Substitutions in a minibinder against a DUF814 domain-containing protein

The target was a DUF814 domain-containing protein from Gemmatimonadota.

Target sequence: MDIWVGRGAKSNDQLTFRESAPDDVWLHARGAAGAHVVLRWSQAERPPATDLEEAALLAAWHSRARGSAVVPVDWTRRKYVRKPRGSAPGLVVVMRADTIMARPDPISERRLRSGW

Starting binder sequence: SDREAFLEALSAYLDEEDGFSLEALRAYVEEQPELEDPEASIEDFEENIERSEDGTITWRGVSPEDQ

Modelled complex:
Amino acid sequence: MDIWVGRGAKSNDQLTFRESAPDDVWLHARGAAGAHVVLRWSQAERPPATDLEEAALLAAWHSRARGSAVVPVDWTRRKYVRKPRGSAPGLVVVMRADTIMARPDPISERRLRSGW
Amino acid sequence: SDREAFLEALSAYLDEEDGFSLEALRAYVEEQPELEDPEASIEDFEENIERSEDGTITWRGVSPEDQ
């Protein structure tokens, strides 16, 4: 499964609005500054739970909340993520979301990045 | 339904206005003839949003898998 992670406010906007498809899955750590994460799942079915959990771990790890044992991560379809006109880079309005709980740790993040 | 009409109004508001303000959104939504109860829709939205440190606003009251 292909998971993309933004690397800053401008990179987040580019990933979310220019490089993602409308039905791709978008994730962001709740309440914290953090990366936009896109899971390239462009099918109508709910993404497999393991893929969603892996993407959520990356969103939690690449956020200011990564020091917490458990991080709530909001997820939605990219088409429900909107950019208000004139807003700062990285600022979006998410019109629908569910939450998945992530447990960010460096061993799991390294495994996802590198393959084990 | 009022949920669908509200989502369309929110989308139109975001396309037509600069920035985001609950006050401006409320005024915009109250002018939409397809909403039977715009005040209830705004109240539900306000009760179910979260604002992140980077300014991102998320509406958690509706699943992305429900239409």

All structures and binding outcomes below were predicted by computer, and none was measured.

Design 1. Val62Ala was made in the starting binder, which served as the first template (the best design so far). Val62, in the C-terminal loop, lay against target Arg96 and shared a backbone hydrogen bond with target Ala97. Once alanine was introduced, predicted binding was neither tighter nor weaker. Ala62 retained both contacts, suggesting that they did not need valine's methyl branches. The template was kept.

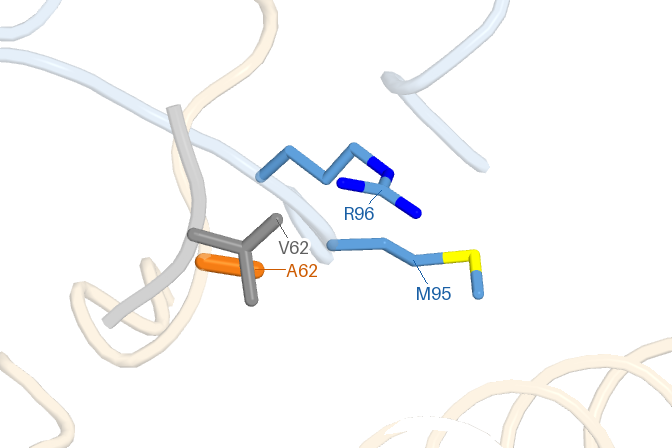
Val62Ala beside target Met95 and Arg96, with the old side chain in gray, the new one in orange and target residues in blue. Only one of the repeated predictions is pictured each time, with dashes for its possible hydrogen bonds; only those that persist from model to model count as bonds in the text.

Design 2. Ile57Val shortened a residue in the binder's second strand, whose backbone was hydrogen-bonded to target Val92 and Val94. The sequence containing it was predicted to bind with unchanged tightness. Val57 preserved this pairing, probably because either β-branched residue suits a strand. Ile57 stayed.

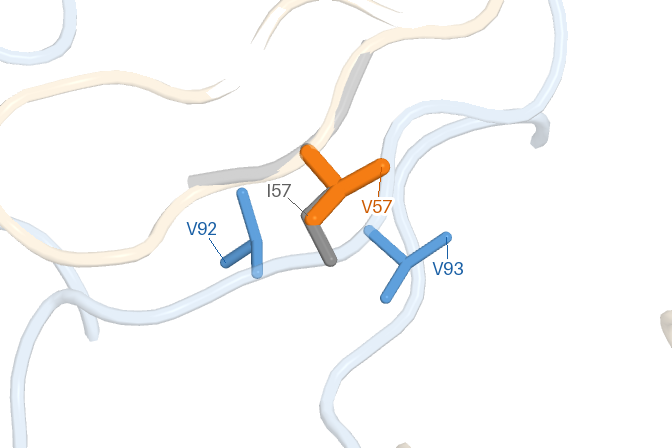
Ile57Val near target Val92 and Val93.

Design 3. Asp15Gln, in the first helix, was combined with Glu65Thr and Asp66Trp in the C-terminal loop. Asp15 had made a salt bridge with target Arg82 and a backbone hydrogen bond to Arg85; Glu65 had touched target Trp75 and paired with Arg77; Asp66 had only grazed target Arg96. Swapping in all three left an equally good predicted binder. Gln15 was nearly out of contact, Thr65 hydrogen-bonded to target Arg77 and Tyr80, and Trp66 spread over target Glu45, Arg46, Pro47, Trp75 and Arg77. The new packing may have offset the lost salt bridges. None was retained.

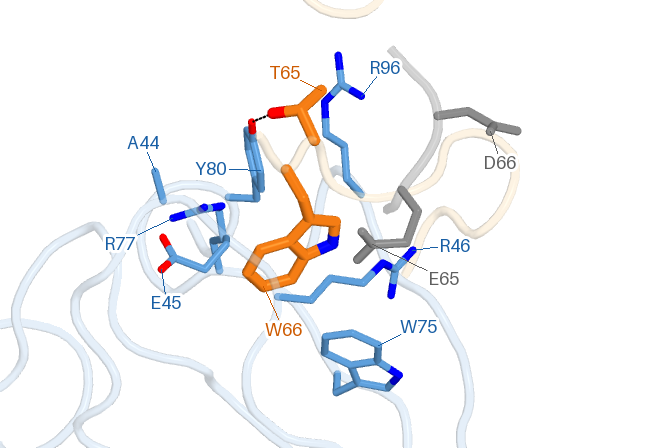
Asp66Trp and Glu65Thr near target Arg46, Trp75, Arg77 and Tyr80, with the old binder laid onto the new pose.

Design 4. Asp18Thr replaced a loop residue that formed a salt bridge with target Arg85. With this substitution, computed affinity stayed where it was. Thr18 rested against the same arginine, so the charge pair appeared dispensable, as solvent-exposed ones often are. The template was unchanged.

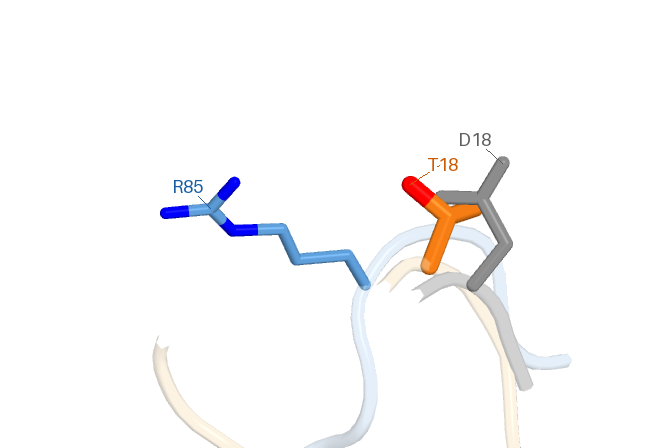
Asp18Thr beside target Arg85.

Design 5. Thr56Val exchanged a hydroxyl for a methyl in the second strand, where Thr56 had hydrogen-bonded to the backbone of target Gly90 and contacted Val92. With valine introduced, predicted affinity rose. Val56 gave up that bond but packed against target His28 as well as Val92. Binder Gly55 gained a backbone hydrogen bond with target Val92, and binder Ile57 met target Val93. A compact nonpolar side chain probably seated the strand better. This design became the template.

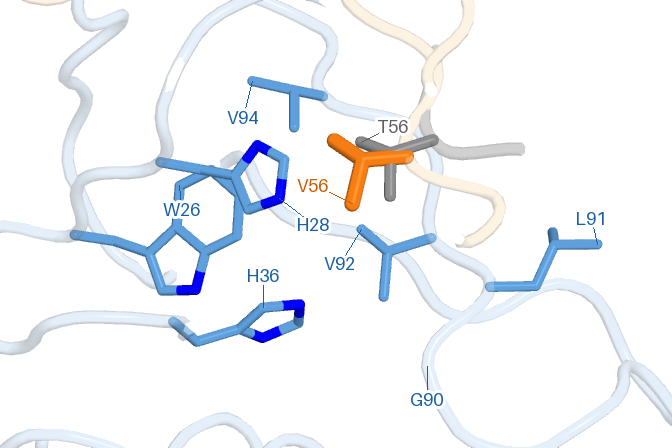
Thr56Val among target Trp26, His28, His36, Gly90 and Val92.

Design 6. Glu65Lys reversed the charge of the loop residue that touched target Trp75 and formed a salt bridge with Arg77. Against the template, the variant tied on predicted affinity. Lys65 found no lasting partner, and binder Ser63 and Pro64 also shed contacts. As in design 3, the glutamate seemed to contribute little overall. The substitution was not carried forward.

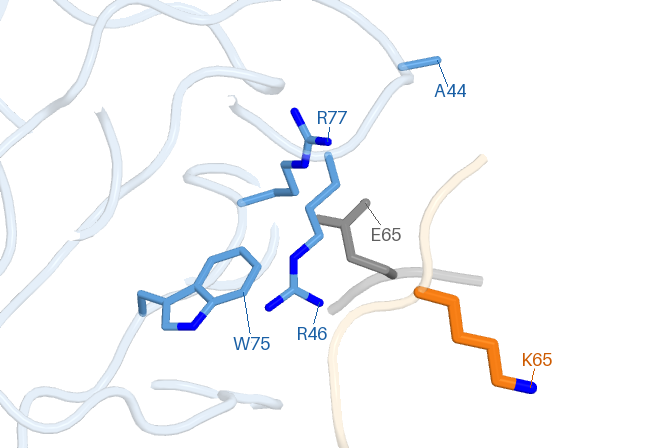
Glu65Lys near target Ala44, Arg46, Trp75 and Arg77.

Design 7. Trp59Tyr altered the end of the second strand, where Trp59 had engaged target Val94 through a backbone hydrogen bond. Once tyrosine was introduced, the binder became much tighter in the prediction. Tyr59 kept that bond, added a backbone bond to target Ala97 and packed against target Met95. The smaller ring probably fitted beside the methionine in a way the indole could not. This design became the template.

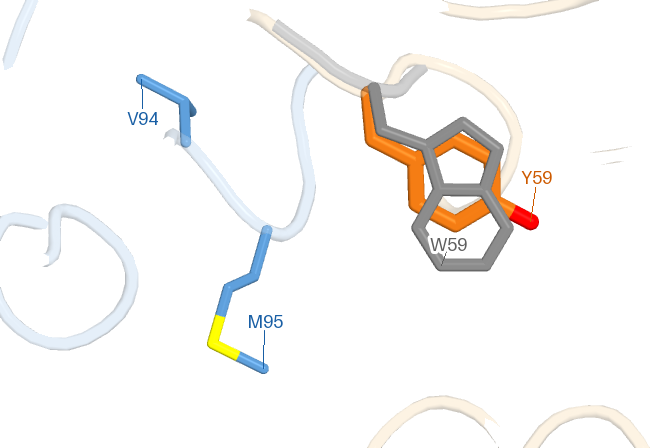
Trp59Tyr beside target Val94 and Met95.

Design 8. Ser11Asn and Leu14Gln, in the first helix, were combined with Arg60Ala, just after the second strand. Ser11 had hydrogen-bonded to target Arg82 and touched Met95, Leu14 had covered target Arg82, Pro84 and Val93, and Arg60 had lain against the like-charged target Arg30. The sequence containing all three was predicted to bind far more loosely. Asn11 and Gln14 still reached target Arg82, but left Met95 and Pro84, respectively, while Ala60 made almost no contact. Binder Tyr59 also lost target Met95 and Ala97. Placing amides on a largely nonpolar patch was a plausible cause, although no substitution was isolated. All were discarded.

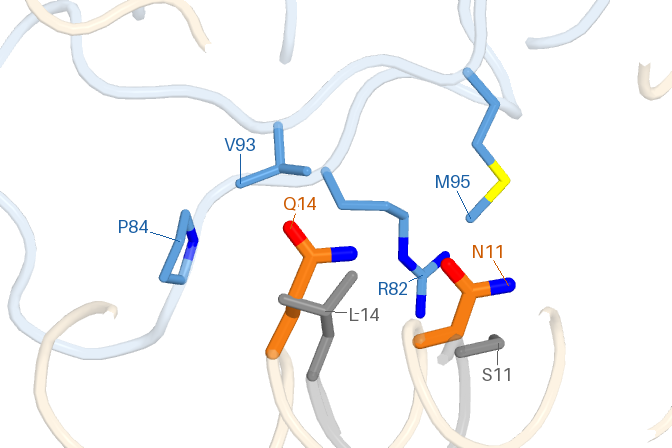
Leu14Gln and Ser11Asn near target Arg82, Pro84, Val93 and Met95.

Design 9. Leu10Ala truncated a first-helix residue that rested on target Met95. Swapping in alanine left a weaker predicted binder. Ala10 scarcely reached the methionine, and binder Ser11 and Leu14 lost some of their contacts. Binder Phe6 and Phe45 now met target Met95, but apparently could not replace the leucine's hydrophobic packing. Leu10 was retained.

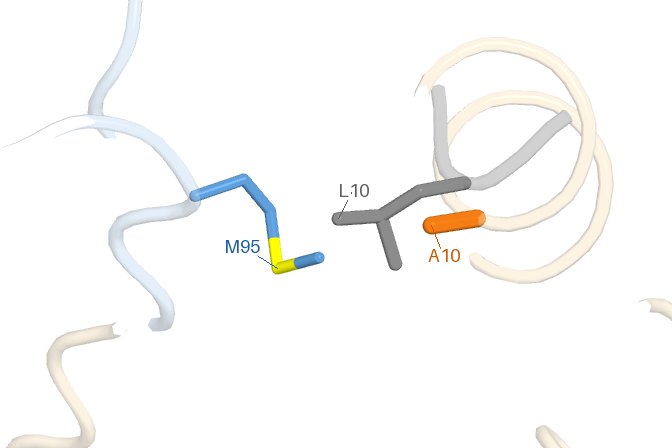
Leu10Ala beside target Met95.

Design 10. Leu7Arg introduced a charge into the first helix, where Leu7 only brushed target Met95 and Arg96. With this substitution, computed affinity fell. Arg7 hydrogen-bonded to the backbone of target Met95 but sat close to the positive charge of Arg96, and binder Ser11 and Tyr59 lost their hold on the methionine. Repulsion and crowding probably outweighed the new bond. The template was kept.

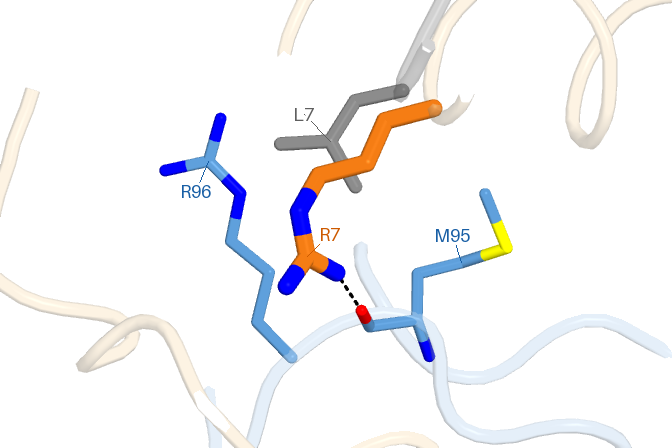
Leu7Arg beside target Met95 and Arg96.

Design 11. Tyr59Phe removed the hydroxyl from the strand residue that packed against target Met95 and made backbone bonds with Val94 and Ala97. With phenylalanine introduced, predicted affinity held steady. Phe59 reproduced these contacts, implying that the benefit in design 7 came from the ring's size and shape rather than the hydroxyl. Tyr59 remained.

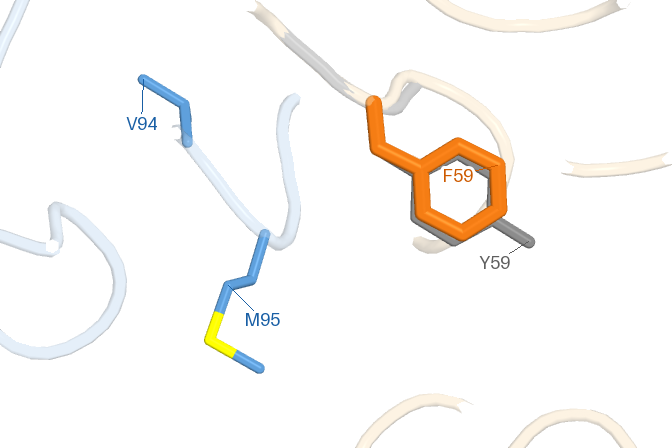
Tyr59Phe beside target Val94 and Met95.

Design 12. Val56His enlarged the strand residue lying against target His28 and Val92. Against the template, the variant lost on predicted affinity. His56 reached further, adding packing with target Trp26 and His36 and hydrogen bonds to His36 and the Gly90 backbone. However, binder Gly55 lost its backbone bond to target Val92. A bulkier, polar ring may have disturbed strand pairing by more than its extra contacts repaid. Val56 was kept.

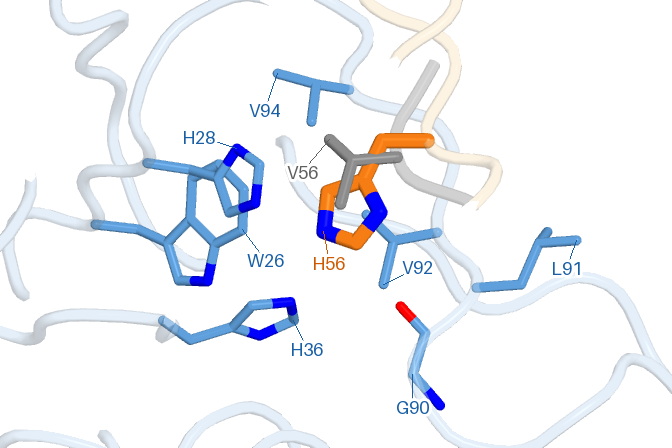
Val56His among target Trp26, His28, His36, Gly90 and Val92.

Design 13. Val62Ala was made again, now in the template carrying Val56 and Tyr59. Val62 still lay against target Arg96 and bonded to the backbone of Ala97. Once alanine was introduced, the binder was predicted to become tighter. Ala62 kept both contacts, and binder Ser63 gained a backbone hydrogen bond to target Arg96. The smaller residue may have let the loop settle closer. The contrast with design 1 suggested that this depended on the intervening substitutions. This design became the template.

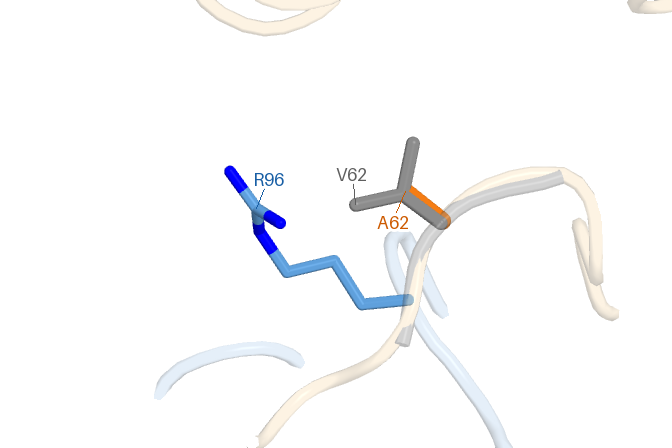
Val62Ala beside target Arg96.

Design 14. Glu4Met, Glu50Ala and Arg60His were introduced together. Glu4, near the N terminus, had formed a salt bridge with target Arg96; Glu50, in the first strand, had touched target Arg30 and Gly31; Arg60 had contacted target Asp74 and the like-charged Arg30. The sequence containing all three was predicted to bind more tightly. Met4 hardly touched the target, Ala50 stayed against target Arg30, and His60 packed against and hydrogen-bonded to both target Arg30 and Asp74. Exchanging repulsion for hydrogen bonds was a likely explanation, but His60 was not tested alone. All three entered the template.

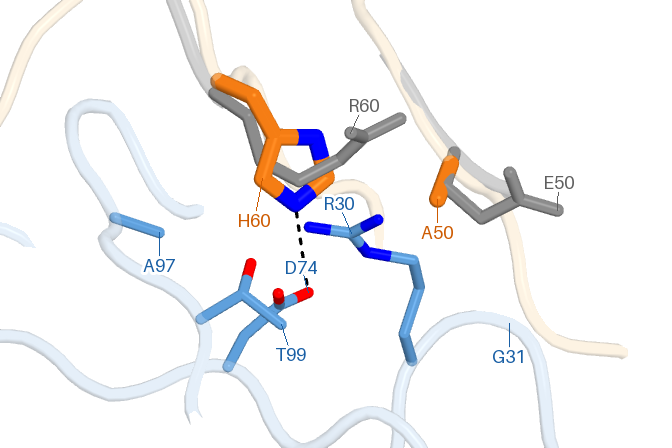
Arg60His and Glu50Ala near target Arg30, Gly31 and Asp74.

Design 15. Tyr59Trp and His60Arg restored two starting residues and were combined with Pro64Leu in the C-terminal loop. Tyr59 had contacted target Val94 and Met95, His60 had bridged target Arg30 and Asp74, and Pro64 had nestled among target Trp75, Thr76, Tyr80, Arg96, Ala97 and Asp98. Swapping in the three left a much weaker predicted binder. Trp59 lost the methionine contact, and Arg60 again brought a positive charge to target Arg30. Leu64 kept the proline's partners, but binder Ser63 lost its bond to target Asp98. The loss was consistent with designs 7 and 14, although the share of each substitution was unresolved. None was kept.

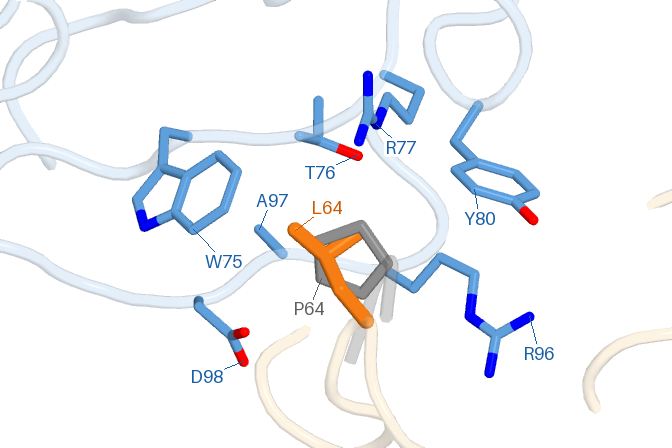
Pro64Leu among target Trp75, Thr76, Tyr80, Arg96, Ala97 and Asp98.

Design 16. Arg51Thr changed a first-strand residue that only skimmed target Gly31. With this substitution, computed affinity stayed where it was. Thr51 was equally peripheral, which probably explained the tolerance. The template was unchanged.

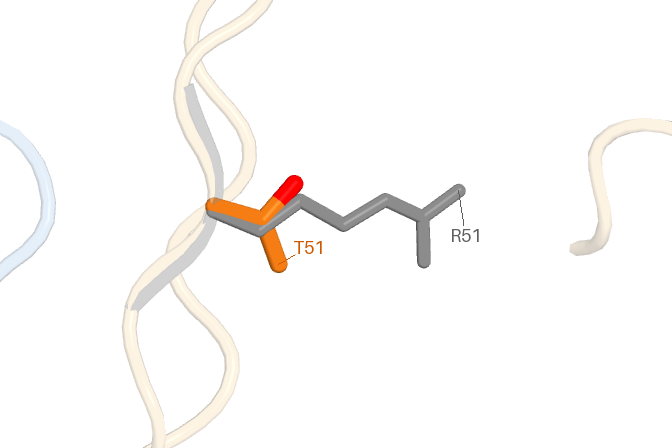
Arg51Thr, with no target residue close enough to be drawn.

Design 17. Asp54Asn neutralized a residue in the loop between the binder's strands, which touched target Ala33 and hydrogen-bonded to the backbone of Gly34. With asparagine introduced, predicted affinity fell sharply. Asn54 kept both contacts and added a hydrogen bond to target His28, while the more distant binder Asp15, Ala62 and Ser63 lost hydrogen bonds to the target. The local contacts did not explain the drop; the negative charge may have suited this arginine-rich target or stabilized the turn. Asp54 was retained.

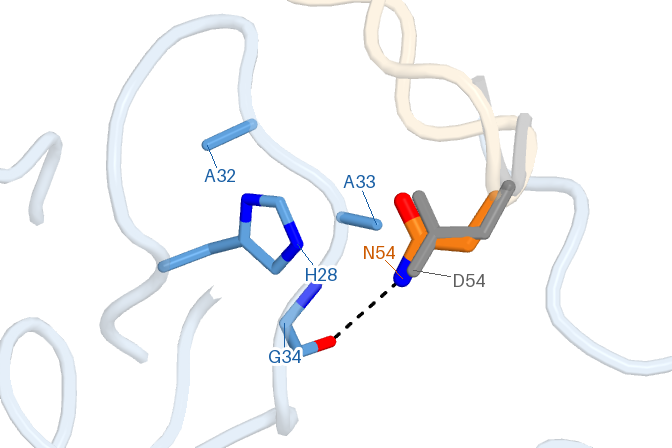
Asp54Asn near target His28, Ala32, Ala33 and Gly34.

Design 18. Ser63Ala removed a hydroxyl from the C-terminal loop, where Ser63 hydrogen-bonded to target Asp98 and, through its backbone, to Arg96. Against the template, the variant lost heavily on predicted affinity. Ala63 made neither bond, binder Ala62 lost its backbone bond to target Ala97, and binder Pro64 left target Trp75 and Thr76. The serine probably helped to position the whole loop. It was kept.

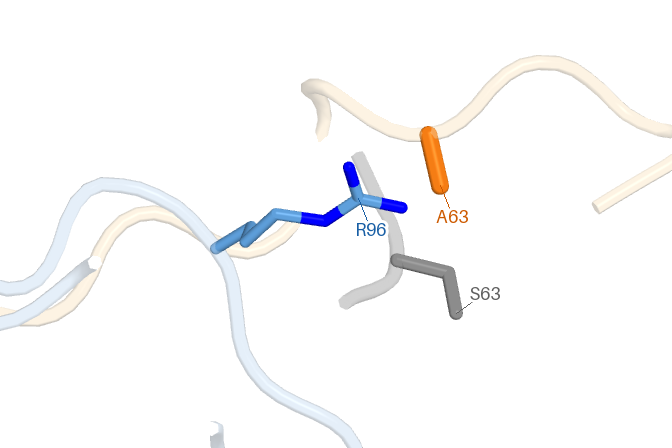
Ser63Ala near target Arg96, with the old binder laid onto the new pose.

Design 19. Leu7Tyr placed an aromatic ring in the first helix, where Leu7 now packed against target Met95. Once tyrosine was introduced, the binder became much weaker in the prediction. Tyr7 reached target Tyr80 as well as Met95, but binder Ala62 and Ser63 lost their bonds to target Ala97 and Asp98. As with arginine in design 10, a larger side chain here appeared to disturb neighboring contacts. The substitution was discarded.

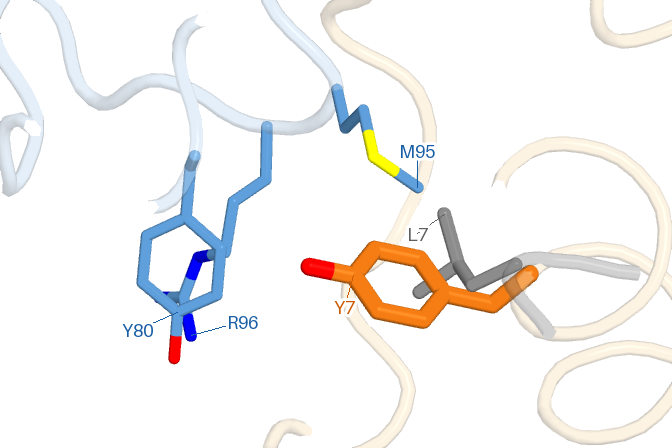
Leu7Tyr near target Tyr80, Met95 and Arg96.

Design 14 was the best overall. It carried Glu4Met, Glu50Ala, Thr56Val, Trp59Tyr, Arg60His and Val62Ala, had a confidently modelled interface, and was predicted to bind far more tightly than the starting binder.

Final binder sequence: SDRMAFLEALSAYLDEEDGFSLEALRAYVEEQPELEDPEASIEDFEENIARSEDGVITYHGASPEDQ

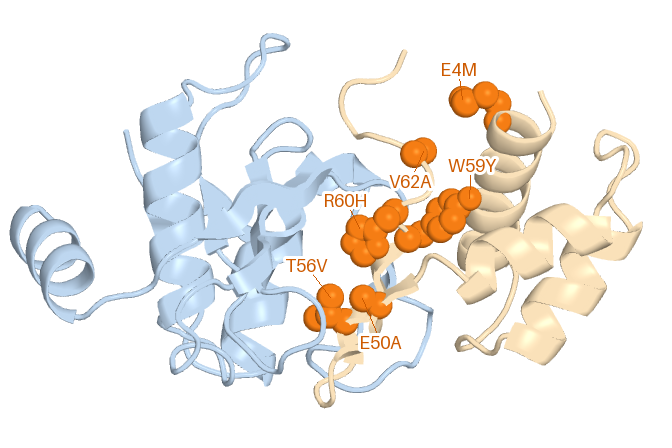
The final complex, with the target in pale blue, the binder in pale orange and side chains that differ from the start as orange spheres.

For this target, the predictions favored a binder strand at positions 55–59 paired with the backbone of target Val92 and Val94, together with close nonpolar packing around target Met95. In the binder, position 56 did best with compact, nonpolar valine, position 57 accepted isoleucine or valine, and position 59 preferred tyrosine or phenylalanine to tryptophan. Leucines at positions 7 and 10 completed the cover over target Met95. Binder Ser11 and Leu14 lay against the adjoining surface around target Arg82, although they were only changed as part of a group.

In the binder's loops, the predictions favored aspartate at position 54, a hydrogen-bonding serine at 63 and, in the later template, alanine at 62, while Pro64 sat against target Trp75 and Tyr80. Histidine at binder position 60 fitted between target Arg30 and Asp74, with support only from combined substitutions. Binder positions 18, 51 and 65 tolerated the changes tried.

The changes to avoid, according to the predictions, were larger side chains at binder positions 7 and 56, tryptophan at 59, truncation at 10, and loss of the Asp54 charge or Ser63 hydroxyl. Positive charge beside target Arg30 or Arg96 was also suspect. Extra side-chain contacts did not improve predicted binding when they came at the expense of backbone pairing with the target.